# Mutational analysis of a minibinder against an L,D-TPase domain protein

The target was an L,D-TPase catalytic domain-containing protein from Verrucomicrobiota.

Target sequence: MDELPKKIVSVCNELKVRPTQHLIYVSIARQRLYLFNGGKLEKEYAASTSRNPPSCVEGSLGTPTGLHKIDGKIGGGEPLGTVFRGRKPCGTVGDQPPEERAKNLITTRIMRLRGLEDGKNSGGNLDTYARFVYIHGTNREDRLGTPDSHGCVLLSNSGVAELFDLVEDNSIVFISED

Starting binder sequence: VSDNYSDEDIPILVHEVQMAARRRAARAARRGLDPDGPGGFNPLRDPDYAYFRANADRMSPKDMAELLDRTLRRILQ

All structures and binding outcomes described here were predicted computationally, and none was measured.

(1) The mutation p.His15Leu, in the binder's first helix, made predicted binding far weaker than that of the starting design. His15 had hydrogen-bonded to the backbone of target Gly59 and rested against target Leu61. A leucine side chain cannot form that bond, a possible cause of the loss, although the variant could not be placed reliably on the target. The starting design remained the parent.

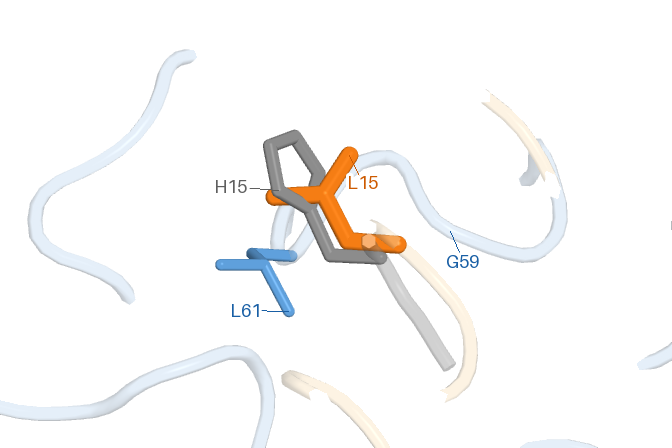
The p.His15Leu site beside target Gly59 and Leu61, with the old side chain gray, the new one orange and target residues blue. Only one of the repeated predictions is pictured each time, with dashes for its possible hydrogen bonds; some don't hold up in repeat predictions, and the text doesn't count them.

(2) The loop mutation p.Leu44Tyr was predicted to stabilize the complex. Leucine had lain against target Gly124, whereas tyrosine packed against target Glu58 and Asn125 and hydrogen-bonded to Glu58. Its ring and hydroxyl probably suited this polar patch better than a purely aliphatic group. Elsewhere, binder Asp57 gained a salt bridge to target Arg112, and binder Tyr49 lost its packing against Glu58. This variant became the parent.

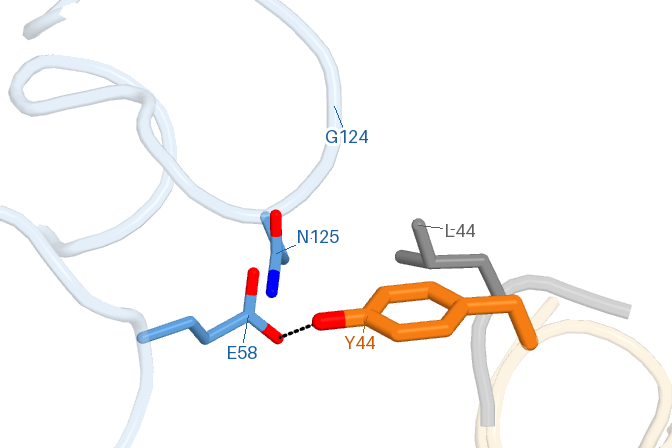
The p.Leu44Tyr site with target Glu58, Gly124 and Asn125.

(3) With p.His15Gln, predicted binding was essentially unchanged. Like histidine, glutamine bonded to the backbone of target Gly59 and packed against Gly59 and Leu61, suggesting that an amide could stand in for the imidazole. Among other shifts, binder Asp7 traded its contacts with target Gly86 and Ile106 for a salt bridge to Arg87. The mutation was not carried forward.

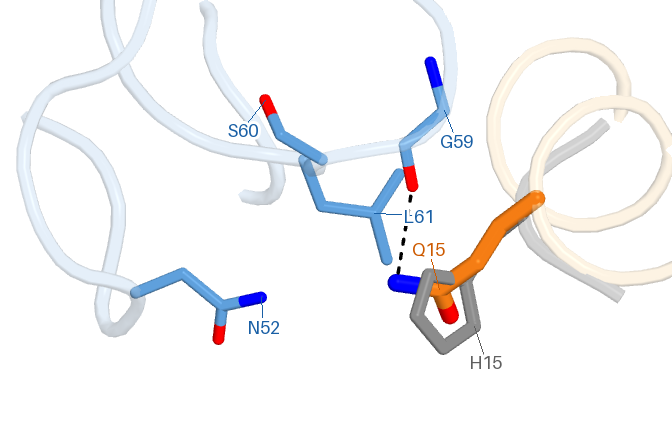
The p.His15Gln site with target Asn52, Gly59, Ser60 and Leu61.

(4) The p.Tyr5Val variant was neither a better nor a poorer predicted binder than the parent. Tyr5, in a loop near the binder's N-terminus, had only grazed target Arg85, and valine made no lasting contact. The ring apparently contributed little to the interface, and the parent was kept.

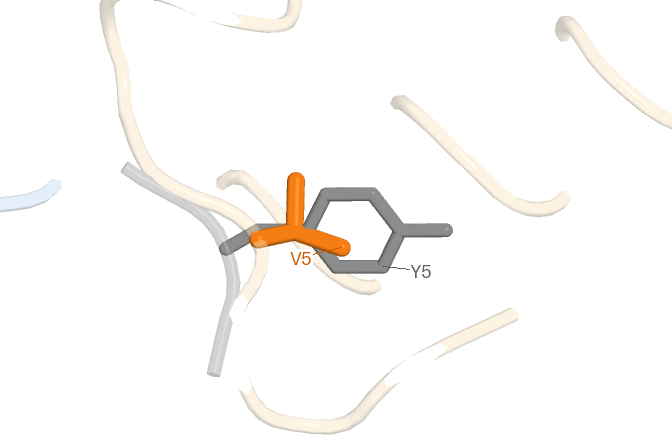
The p.Tyr5Val site, with no target residue close enough to be drawn.

(5) Together, p.Asp7Glu, p.Gly39Ala and p.Tyr44Asp weakened predicted binding. In the first helix, Asp7 had contacted target Arg85, Ile106 and the Gly86 backbone; the longer Glu7 formed a salt bridge with target Arg87 and a hydrogen bond with Tyr134. Binder loop position 39 had no stable contact before or after. Asp44 lost the tyrosine's hold on target Glu58 and Asn125, and binder Arg22 and Arg53 lost bonds to the target backbone. Placing an acid near Glu58 was a plausible cause, but its effect was not isolated. The variant was discarded.

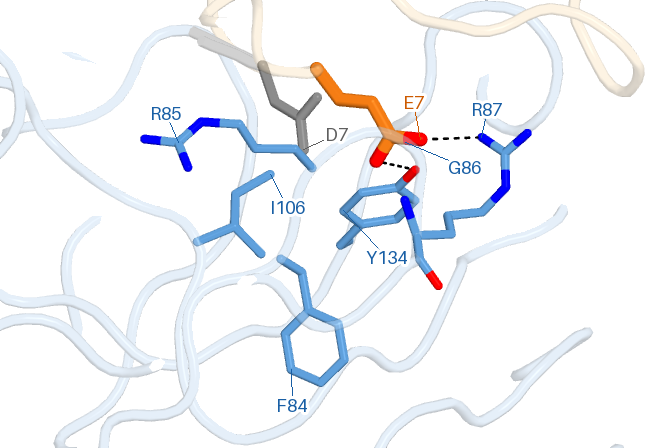
The p.Asp7Glu site with target residues including Arg85, Gly86, Arg87 and Tyr134.

(6) Combining p.Glu8Ser, p.Tyr44Leu and p.Pro61Ile gave a poorer predicted binder. Glu8, in the first helix, had packed against target His150, whereas the small serine only brushed Ile106. Leu44 lost the contacts with target Glu58 and Asn125. In the third helix, Ile61 kept proline's contact with target Gly86 but not Arg85. Reversing the favorable mutation of variant 2 probably contributed, though the other changes may have too. The parent stood.

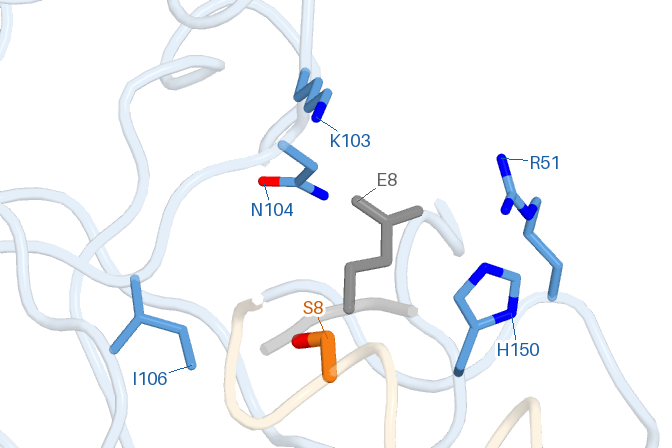
The p.Glu8Ser site with target residues including Asn104, Ile106 and His150.

(7) The mutations p.Pro11Phe, p.Arg22His and p.Ala56Glu were predicted to destabilize the complex greatly and were dropped. In the parent's first helix, Pro11 had lightly touched target Leu61 and His150, and Arg22 had bonded to the target Glu58 backbone. Ala56, in the second helix, had sat against target Phe132. Crowding at position 11, shorter reach at 22 or a charge beside Phe132 could each have hurt, but no dependable model of the complex emerged to distinguish them.

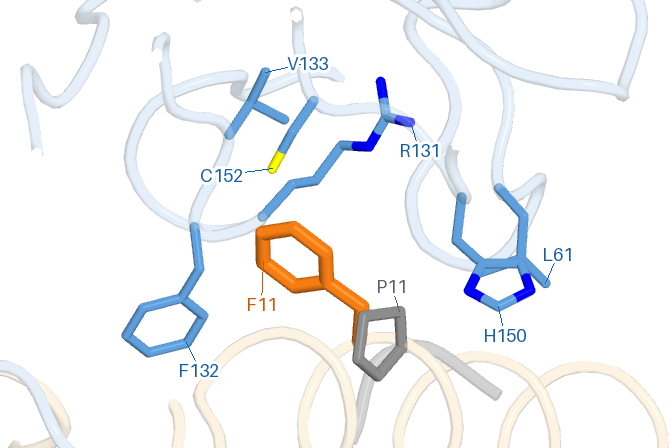
The p.Pro11Phe site with target residues including Leu61, Phe132 and His150.

(8) Predicted binding was far weaker with p.His15Val, and histidine was retained. Valine still packed against target Gly59 and Leu61 but made no hydrogen bond to the Gly59 backbone. Since glutamine had preserved both the bond and predicted binding, while leucine had also fared badly, this position appeared to need a polar side chain able to reach the target backbone.

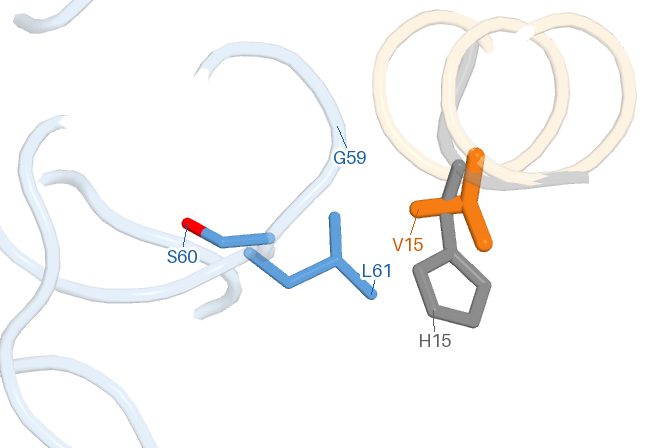
The p.His15Val site with target Gly59, Ser60 and Leu61.

(9) The p.Glu8Asp variant was a better predicted binder and became the parent. Glutamate had simply leaned on target His150, while aspartate hydrogen-bonded to it, perhaps because the shorter chain positioned its carboxylate better. Target Arg87 also gained a salt bridge with binder Asp7 and a bond to the backbone of binder Met59, although Asp7 let go of target Gly86 and Ile106. The benefit may therefore have extended beyond the mutated site.

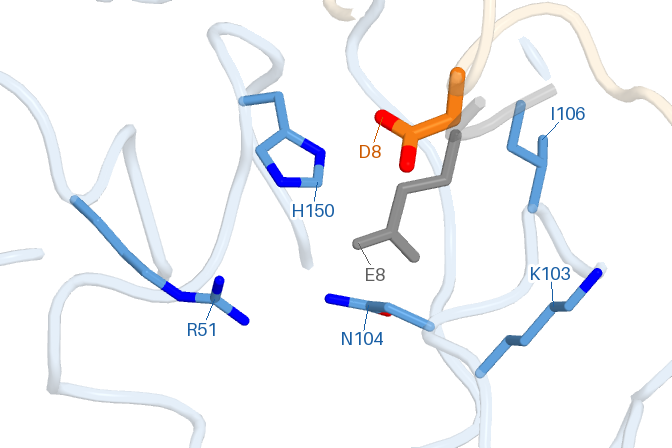
The p.Glu8Asp site with target residues including Lys103, Asn104 and His150.

(10) A variant carrying p.Val14Leu, p.Tyr44Thr and p.Tyr49Arg was a much poorer predicted binder. The original residues had converged on target Glu58: Val14 packed against it from the first helix, while Tyr44 in the loop and Tyr49 in the second helix hydrogen-bonded to it. Disrupting this cluster was a likely explanation, but the variant's placement was too uncertain to show new contacts, and no single mutation could be blamed. The parent was unchanged.

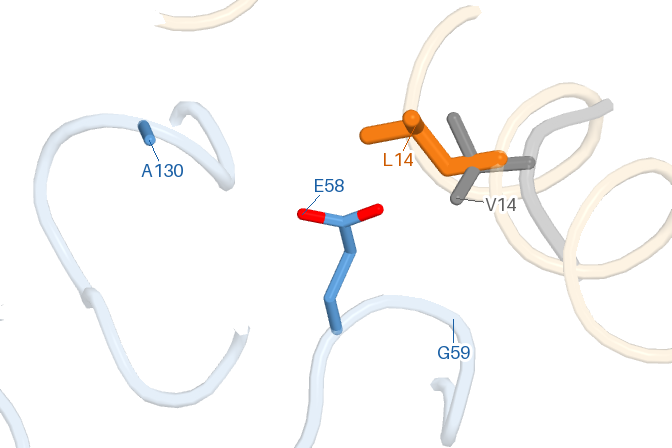
The p.Val14Leu site with target Glu58, Gly59 and Ala130.

(11) The mutation p.Pro61Leu left the predicted stability of the complex about the same and was not adopted. Leucine lay against target Gly86 as proline had, suggesting that this contact did not depend on the proline ring. Binder Asp7 regained its contacts with target Gly86 and Ile106, while target Arg87 lost its packing with Asp7 and its bond to binder Met59.

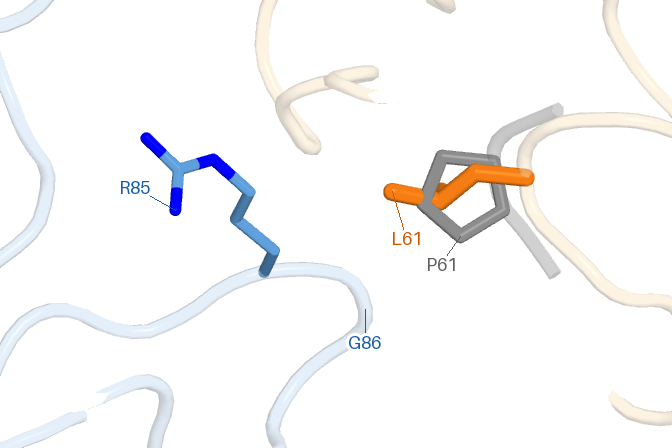
The p.Pro61Leu site with target Arg85 and Gly86.

(12) When p.Asp7Glu, p.Tyr49Ala and p.Ala56Leu were combined, predicted binding became much weaker, and no trustworthy bound arrangement was found. In the parent, Asp7 had engaged target Arg87 and Tyr134, Tyr49 had bonded to target Glu58, and Ala56 had met target Phe132. Losing the hydroxyl at position 49 or adding bulk at 56 may have been responsible, but the effects could not be separated. The parent was retained.

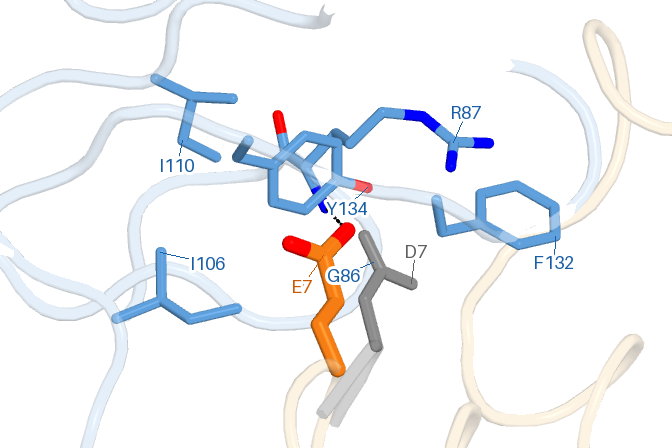
The p.Asp7Glu site with target residues including Arg87, Phe132 and Tyr134.

(13) The set p.Tyr44Glu, p.Ala56Phe and p.Asp57Ser was predicted to destabilize the complex severely. Phe56 spread across target Tyr129, Ala130 and Phe132, but Glu44 lost the contacts with target Glu58 and Asn125, and Ser57, in the second helix, gave up the salt bridge to target Arg112. The bond from binder Asp8 to target His150 also disappeared. The extra packing apparently could not offset the lost polar interactions, and the variant was set aside.

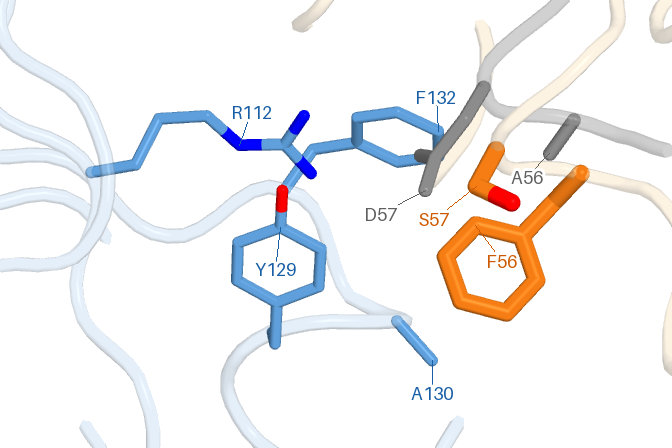
The p.Ala56Phe and p.Asp57Ser sites with target Arg112, Tyr129, Ala130 and Phe132.

(14) On its own, p.Ile10Thr in the first helix produced a far poorer predicted binder. Threonine still touched target Phe132, as isoleucine had, but the binder shifted. Its Asn4 came away from target Glu100, and its Asp7 no longer packed against target Arg87 and Tyr134. The larger, nonpolar isoleucine probably seated the helix on the aromatic ring in a way that threonine could not. Ile10 was kept.

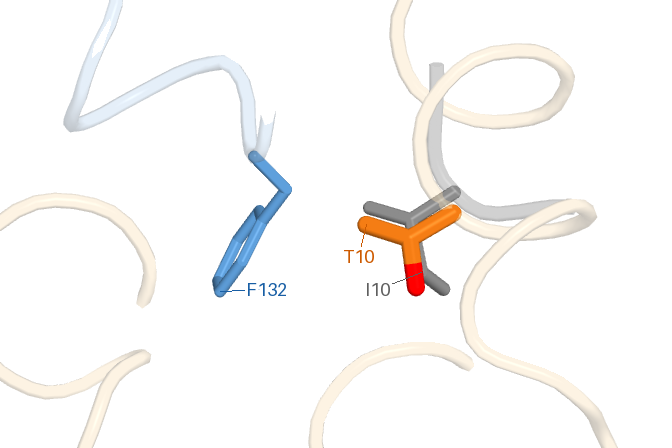
The p.Ile10Thr site with target Phe132.

(15) With p.Asn4Tyr, p.Asp7Glu and p.Pro11Met, predicted binding was stronger, and this variant became the parent. In the N-terminal loop, Asn4 had contacted only target Glu100; Tyr4 also packed against target Arg85 and Pro97 and bonded to Arg85 through its own backbone. Glu7 kept the links to target Arg87 and Tyr134, adding bonds to the Gly86 and Arg87 backbones and packing against Gly86 and Phe132. Met11 skimmed more of the target than proline had, including Cys152, and binder Asp9 gained a salt bridge to target Lys103. Longer side chains may have improved the fit, but none could be credited alone, and Glu7 had also appeared in two poorer predicted binders.

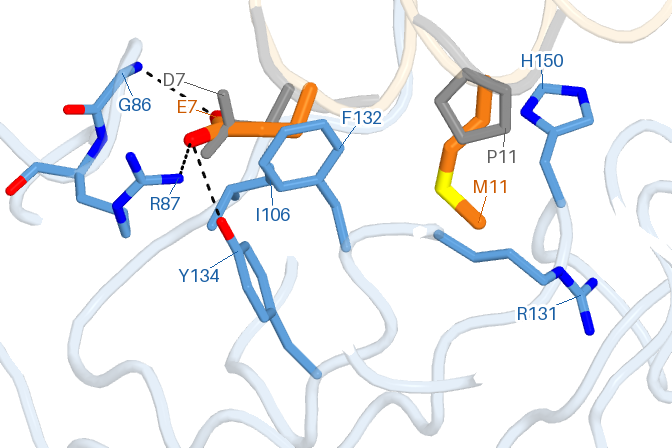
The p.Asp7Glu and p.Pro11Met sites with target residues including Gly86, Arg87, Phe132, Tyr134 and His150.

(16) Introducing p.Tyr5Phe, p.Tyr49Asp and p.Arg53Ala made predicted binding far weaker. Tyr49 had hydrogen-bonded to target Glu58, and Arg53, also in the second helix, had formed a salt bridge with Glu58 and a bond to the target Gly124 backbone. None of the new residues held a contact, and the binder sat differently on the target. Because the peripheral position 5 had tolerated valine, the loss of partners for Glu58 was the likelier cause, perhaps compounded by repulsion from Asp49. The parent was kept.

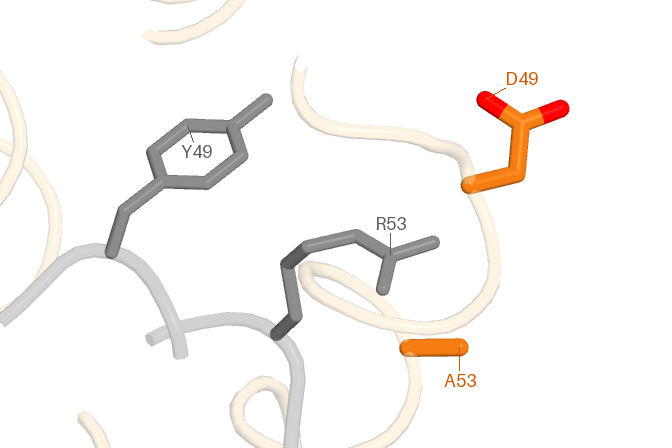
The p.Arg53Ala and p.Tyr49Asp sites, with the old binder laid onto the new pose and no target residue close enough to be drawn.

The best design was variant 15, which carried p.Asn4Tyr, p.Asp7Glu, p.Glu8Asp, p.Pro11Met and p.Leu44Tyr. It was a far better predicted binder than the starting design, and its interface was modelled with confidence.

Final binder sequence: VSDYYSEDDIMILVHEVQMAARRRAARAARRGLDPDGPGGFNPYRDPDYAYFRANADRMSPKDMAELLDRTLRRILQ

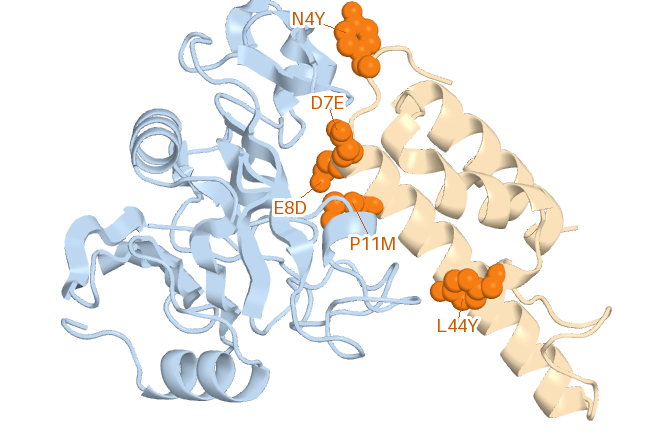
The final complex, with the target pale blue, the binder pale orange and side chains that differ from the start as orange spheres.

Along the binder's first helix, the predictions favored acidic residues: Glu7 facing target Arg87 and Tyr134, the short Asp8 facing target His150, and Asp9 facing target Lys103. They also favored a hydrophobic Ile10 against target Phe132, and histidine or glutamine at position 15 to bond to the target Gly59 backbone. Around target Glu58, the preferred arrangement was a cluster of hydrogen-bond donors, binder Tyr44, Tyr49 and Arg53. Further along the second helix, binder Ala56 met target Phe132 and binder Asp57 paired with target Arg112. Single mutations supported the preferences at positions 8, 10, 15 and 44; the others, including Tyr4 and Met11, rested on combined mutations or modelled contacts.

Binder positions 5 and 61 tolerated the single mutations tried. The predictions disfavored aliphatic residues at 15 and a small polar residue at 10. They also went against combinations that put an acid at 44, enlarged Ala56 or stripped target Glu58 of its partners.